# Side-chain edits in a minibinder against a Burkholderia flagellar activator

The starting design was an 85-residue minibinder modelled with its β-strands laid against helices of the target, a flagellar transcriptional activator family protein from Burkholderia, possibly a single domain of it. All structures and outcomes here were computed, and none was measured.

Target: MAEQDDIFGAIEALNLTYLGLVQQMLQIDREVAARELGISNRMAAWIIALTPDQIEELASRSEPLCDLREEVVPARA

Starting design: SRVKSLVAFPLSPTFYVALPEVEKGGIRILMIIRIRRLSKRRFRVKLIQAFIDRGGRGHVEASYMDITASSAEEAARIVIRRVLN

Structure prediction before any mutation:
Amino acid sequence: MAEQDDIFGAIEALNLTYLGLVQQMLQIDREVAARELGISNRMAAWIIALTPDQIEELASRSEPLCDLREEVVPARA
Amino acid sequence: SRVKSLVAFPLSPTFYVALPEVEKGGIRILMIIRIRRLSKRRFRVKLIQAFIDRGGRGHVEASYMDITASSAEEAARIVIRRVLN
């Protein structure tokens, strides 16, 4: 099983998807989304302000931002 | 840079599942699922959904379910199955 490269790619895809979804939900309904996601108002404002390039940069880190990699999402998307 | 601050937020003792956008009856639905362990075999799942209607208006709702499972992964798979079916 290979897949060290596949695992890193899967982690990046998970981080990208998670950050994008959180940002979208905050943009749609900031107060409810921040409350239900457990995000402070300061953190919500920061996430809303992230550009796509900044989101991509965050997502490319080597560790999962939300710890969703192999437990709930297949290693390969 | 400031981006490292988000990574350092160790506020994910919970598991998150990000699902692809689905569309039902002209309503677009975005979903994040948060799974938190309550005990050895009990998990509380929070479904956070955004609904975007045909006029482009949207809102966010949350709903909850409790899942009996042997692991967070199993709980997630149960919830994903329920949500996607």

Binder Leu30, Ile32, Ile48 and Ala50 covered a nonpolar patch around target Leu21 and Met25. Binder Val60 rested on target Asp29, Val32 and Ala33, while binder Lys46 formed a salt bridge with target Glu36. Each design was compared with the parent sequence, the best one up to that point.

1. Together, p.Val7Leu, p.Phe51Tyr and p.Tyr64Arg were superior by the score. Leu7, in strand 1, made no steady contact; Tyr51, in strand 4, began to graze target Ile28; and Arg64, in strand 5, gave up a faint contact with target Glu36. The pose shifted, and binder Tyr16 exchanged packing on target Cys66 for a hydrogen bond to the target Leu37 backbone. No single edit could be credited, and all three were carried forward.

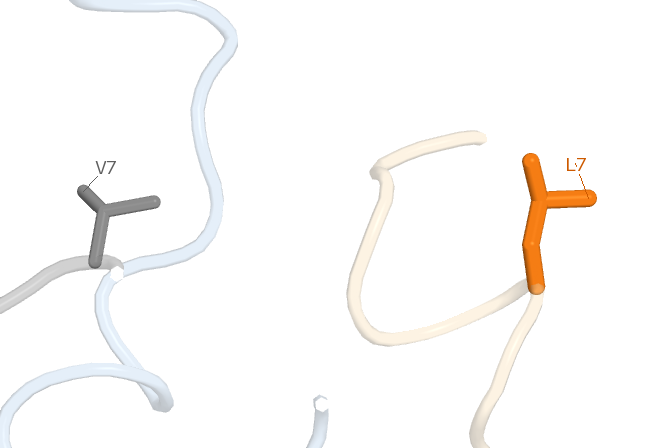
The p.Val7Leu site, with the old binder laid onto the new pose and no target residue near enough to draw (in close-ups, old side chains are gray, new ones orange and target residues blue). Dashes in these pictures mark polar contacts in a single prediction; the discussion ignores those that don't recur across predictions.

2. The edit p.Met31Leu was predicted to boost binding. Both side chains at this strand 3 position only brushed target Leu21 and Met25. The pose moved, however, bringing binder Phe9 onto target Leu14 and binder Leu11 onto target Pro64 and Cys66, while binder Tyr16 lost its hold. The benefit may have come from this reseating of strand 1. This design became the parent sequence.

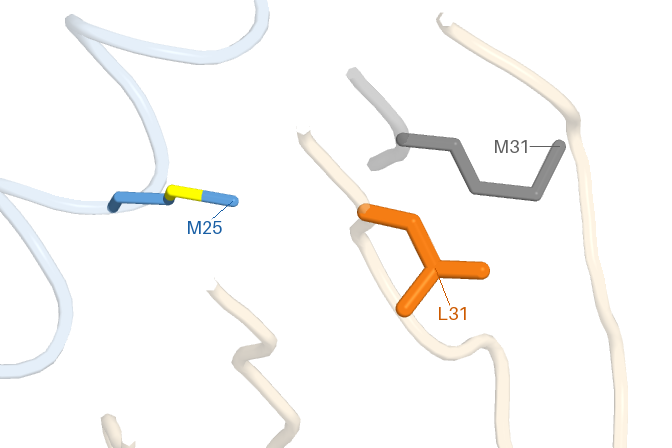
The p.Met31Leu site with target Met25.

3. The edit p.Arg54Lys was predicted to be harmless. This loop position kept its positive charge and had no steady target contact in either form. The parent sequence was retained.

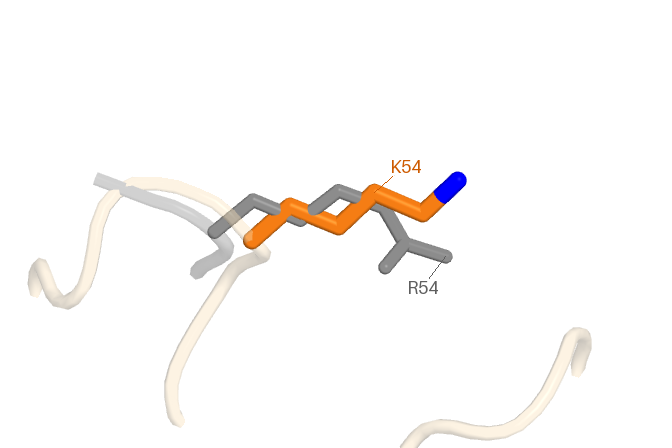
The p.Arg54Lys site, with no target residue near enough to draw.

4. The calculation strongly disfavored p.Leu30Ile, which was dropped. Isoleucine still packed on target Leu21, Gln24 and Met25 from strand 3, but the pose shifted. Binder Leu11 left target Pro64 and Cys66, and binder Val17 also left Cys66, which binder Tyr16 now met. Isoleucine branches closer to the backbone than leucine, so shape may have mattered here as well as hydrophobicity.

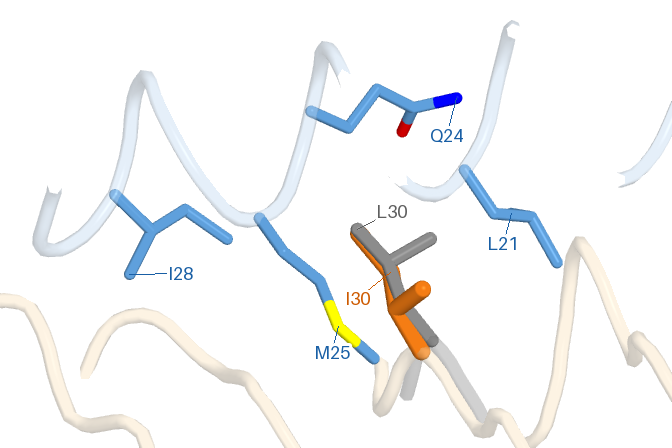
The p.Leu30Ile site with target Leu21, Gln24, Met25 and Ile28.

5. A design with p.Lys4Leu, p.Ala8Leu and p.Pro13Lys was inferior by the score and was discarded. None of these positions, in strand 1 and the following loop, steadily touched the target before or after. The pose nevertheless changed: binder Leu11 and Val17 lost target Cys66, and binder Leu19 lost target Leu14. New packing by binder Leu7, Phe9 and Tyr16 apparently did not compensate.

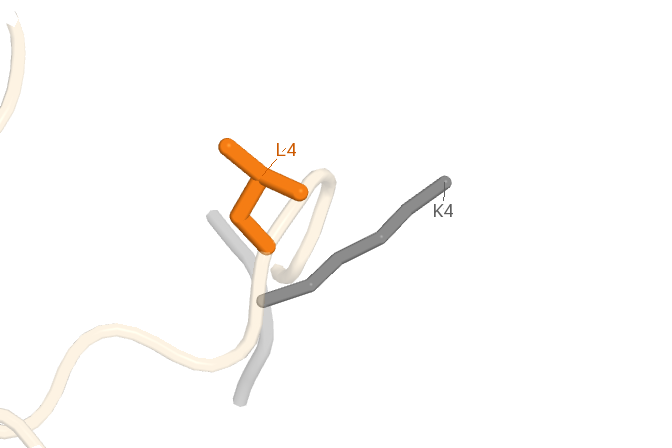
The p.Lys4Leu site, with no target residue near enough to draw.

6. The strand 2 edits p.Phe15Glu, p.Pro20Ala and p.Glu21Gln were predicted to be advantageous. Glu15 lost a marginal contact with target Asp67, while Ala20 newly brushed target Leu21 and Gln21 packed on it. Binder Arg34 traded a hydrogen bond to target Tyr18 for one to the Cys66 backbone and a salt bridge with Asp67. Removing proline may have regularized the strand, although its effect was not isolated. All three edits entered the parent sequence.

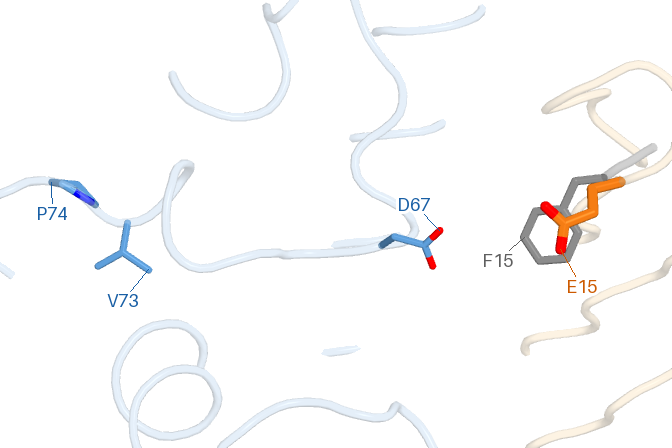
The p.Phe15Glu site with target Asp67, Val73 and Pro74.

7. The edit p.Ile48Lys was predicted to be severely damaging and was rejected. From strand 4, isoleucine had packed on target Met25, Glu36 and Leu37; with lysine, the complex could not be placed with confidence. Burying a charge against methionine and leucine probably cost more than the nearby glutamate could repay.

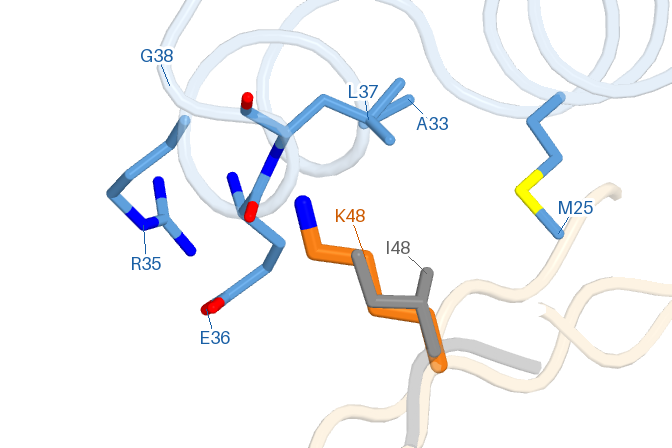
The p.Ile48Lys variant laid onto the earlier pose, with target Met25, Ala33, Arg35, Glu36, Leu37 and Gly38.

8. Combining p.Val17Ala, p.Leu31Trp and p.Ala62Arg was predicted to diminish binding sharply. No reliable pose emerged, and the edits were abandoned. Val17, in strand 2, had packed on target Leu14 and Cys66, which alanine would reach less well. Bulk was also added at Leu31, on the fringe of the interface, and at Ala62, which had lain against target Glu36. Any of these could have been responsible.

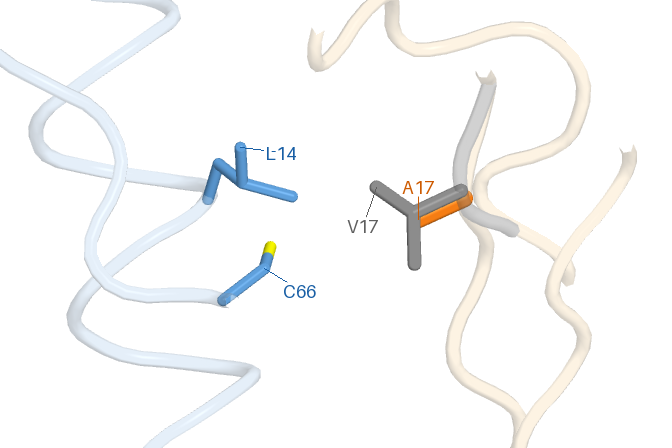
The p.Val17Ala site laid onto the earlier pose, with target Leu14 and Cys66.

9. The set p.Leu19Arg, p.Gly58Leu and p.Val60Arg was far inferior by the score and was not kept. Leu19, in strand 2, had covered target Leu14, Thr17, Tyr18 and Leu21. In strand 5, Gly58 had skimmed target Ile28, and Val60 had rested on Ile28, Asp29, Val32 and Ala33. The variant had no dependable pose, plausibly because long charged side chains replaced nonpolar ones at packed sites.

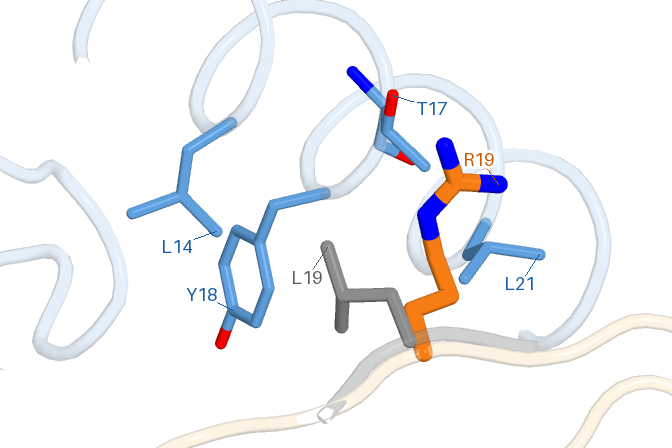
The p.Leu19Arg site laid onto the earlier pose, with target Leu14, Thr17, Tyr18 and Leu21.

10. The edit p.Phe43Tyr was predicted to be tolerated. Neither ring at this strand 4 position engaged the target steadily, so the added hydroxyl had little to act on. The parent sequence stood.

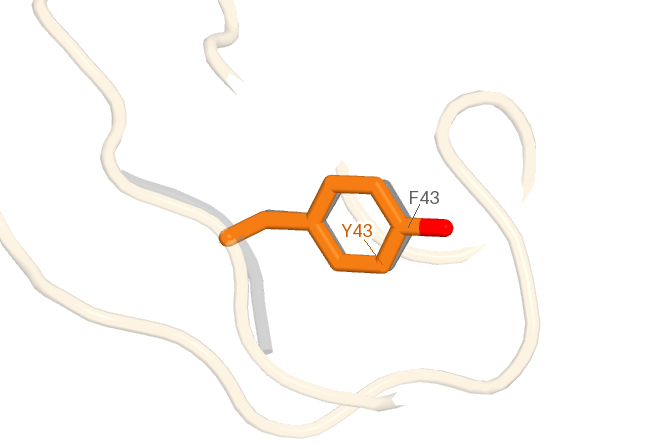
The p.Phe43Tyr site, with no target residue near enough to draw.

11. With p.Leu11Met, p.Val17Ile and p.Ala62Tyr, the design was about level by the score and was not adopted. Met11 kept target Pro64 and Cys66 and also reached Asp67. Ile17 kept target Cys66 while exchanging Leu14 for Tyr18. Tyr62 still packed on target Glu36, although binder Lys46 lost its salt bridge and hydrogen bond there. Gains and losses may have cancelled.

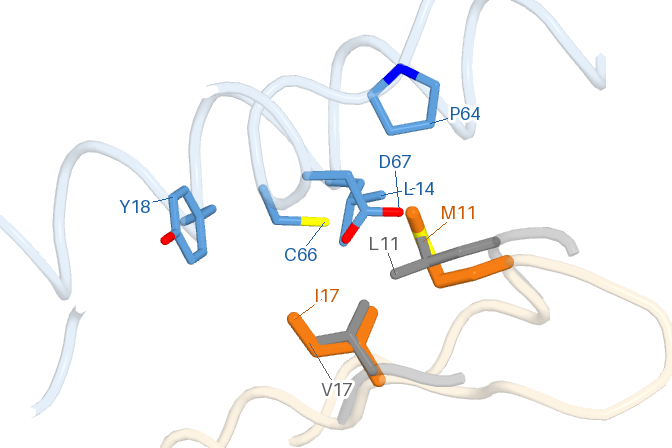
The p.Leu11Met and p.Val17Ile sites with target Leu14, Tyr18, Pro64, Cys66 and Asp67.

12. The edits p.Val17Ser, p.Leu30Phe and p.Ile48Glu were predicted to be very harmful and were set aside. The binder took a different pose. Ser17 now lay on target Leu21, Phe30 had moved to target Pro64 and Cys66, and Glu48 only grazed target Thr17. A charge at position 48 had again accompanied loss of the parent pose, though the other edits could have contributed.

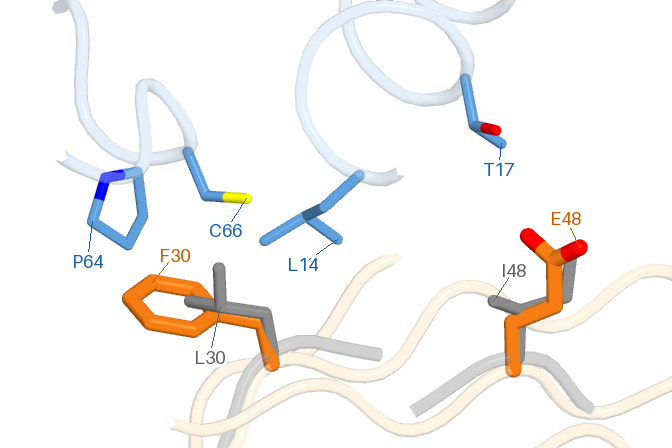
The p.Leu30Phe and p.Ile48Glu sites, with the old binder laid onto the new pose, beside target Leu14, Thr17, Pro64 and Cys66.

13. The calculation was indifferent to p.Arg34Gln, and the parent sequence stayed. In strand 3, arginine had bonded to target Asp67 and the Cys66 backbone, whereas glutamine merely brushed target Leu37. Binder Lys46 gained packing on target Glu36. The lost bonds seemed to contribute little, as is common where water competes for polar groups.

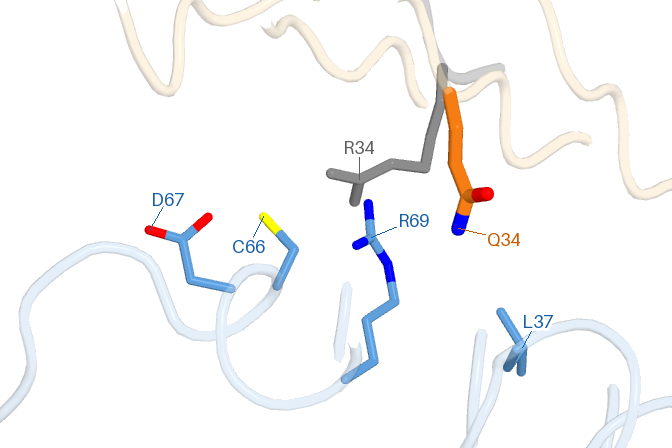
The p.Arg34Gln site with target Leu37, Cys66, Asp67 and Arg69.

14. The edit p.Val60Phe was predicted to diminish binding and was left behind. The ring kept valine's partners and added target Met25. However, binder Ile32 lost target Leu21, and binder Lys46 lost its bonds to target Glu36. The larger side chain may have wedged neighboring residues away from the target.

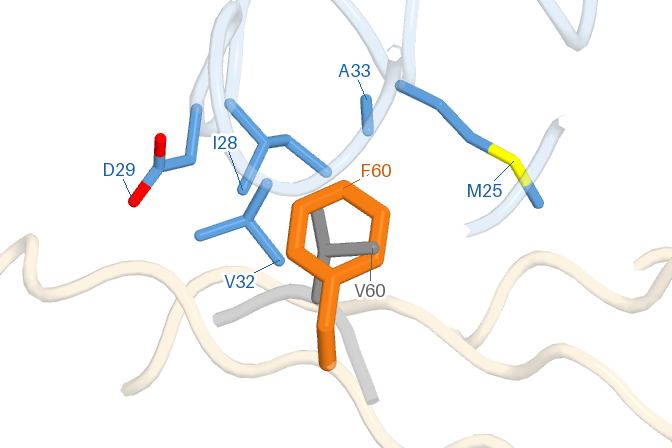
The p.Val60Phe site with target Met25, Ile28, Asp29, Val32 and Ala33.

15. Jointly, p.Gln21Glu, p.Leu31Met and p.Arg54Lys were predicted to be neutral, leaving the parent sequence in place. Binder Glu21 no longer packed on target Leu21, Met31 made the same faint contacts as leucine, and Lys54 stayed clear. Binder Arg64 gained a salt bridge with target Glu36, while binder Leu30 lost target Met25. Two earlier edits were thus reversed without evident cost, suggesting that neither was essential in this setting.

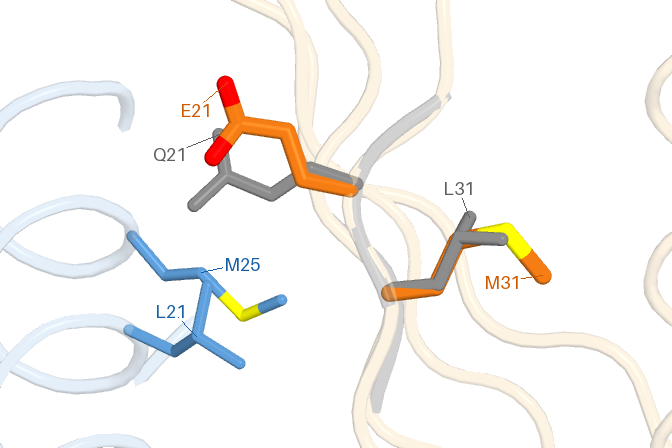
The p.Leu31Met and p.Gln21Glu sites with target Leu21 and Met25.

16. The combination of p.Leu19Ile, p.Ile32Lys and p.Ile48Val was disfavored by the calculation and was dropped. Ile19 lost target Leu14, while Val48 kept its partners. Lys32, in strand 3, left target Met25, reached Leu37, and hydrogen-bonded to Tyr18 and the Cys66 backbone, which binder Arg34 released. The new bonds perhaps failed to repay the weaker nonpolar packing, but the edits were not separated.

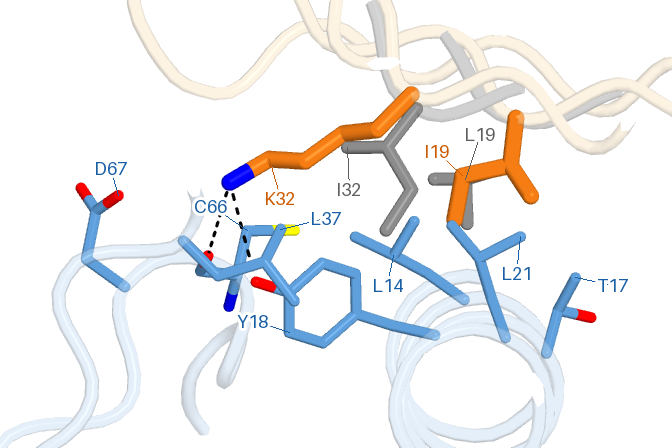
The p.Ile32Lys and p.Leu19Ile sites with target Leu14, Thr17, Tyr18, Leu21, Leu37, Cys66 and Asp67.

17. The edit p.Arg34Lys was predicted to be tolerated, with no gain to justify keeping it. Lysine preserved the charge but lost the bonds to target Cys66 and Asp67, only skimming Leu37. As with glutamine, binder Lys46 gained packing on target Glu36, and the arginine appeared dispensable.

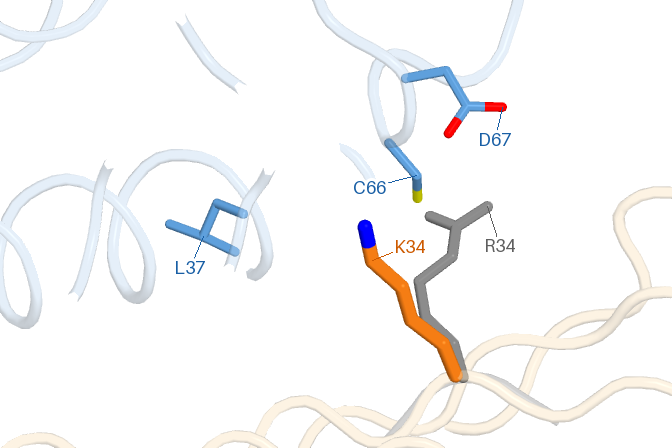
The p.Arg34Lys site with target Leu37, Cys66 and Asp67.

The best overall was design 6, which was far superior to the start by the score and had a confidently predicted interface. It carried p.Val7Leu, p.Phe15Glu, p.Pro20Ala, p.Glu21Gln, p.Met31Leu, p.Phe51Tyr and p.Tyr64Arg.

Final design: SRVKSLLAFPLSPTEYVALAQVEKGGIRILLIIRIRRLSKRRFRVKLIQAYIDRGGRGHVEASRMDITASSAEEAARIVIRRVLN

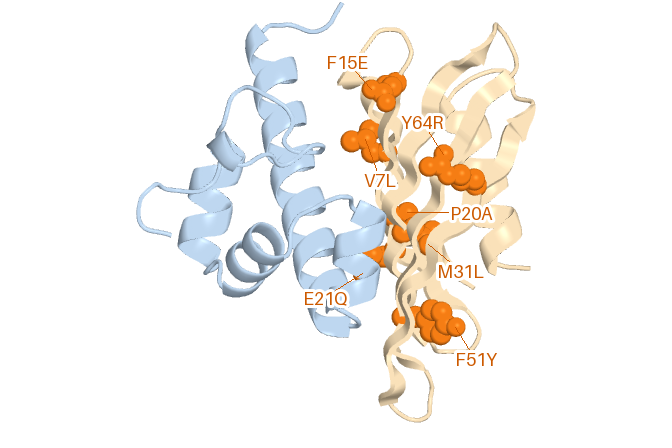
The whole final complex, with the target pale blue, the binder pale orange and side chains that differ from the start as orange spheres.

The predictions favored a closely fitted nonpolar sheet against this target. At its center, binder Leu19, Leu30, Ile32, Ile48 and Ala50 covered target Leu14, Tyr18, Leu21, Met25 and Leu37. On one side, binder Phe9 met target Ala10, Ile11 and Leu14, while binder Leu11 and Val17 held the target loop around Cys66. On the other, binder Ile52 and Val60 lay against target Ile28.

The clearest preferences were for leucine at binder position 30, an uncharged aliphatic side chain at 48 and a compact one at 60. Combined edits suggested keeping positions 19 and 32 nonpolar and position 17 valine or isoleucine. Binder positions 34, 43 and 54 accepted the replacements tried. The predictions argued against putting charge or extra bulk into the packed center, and every improvement came from edits at or beyond the interface edge.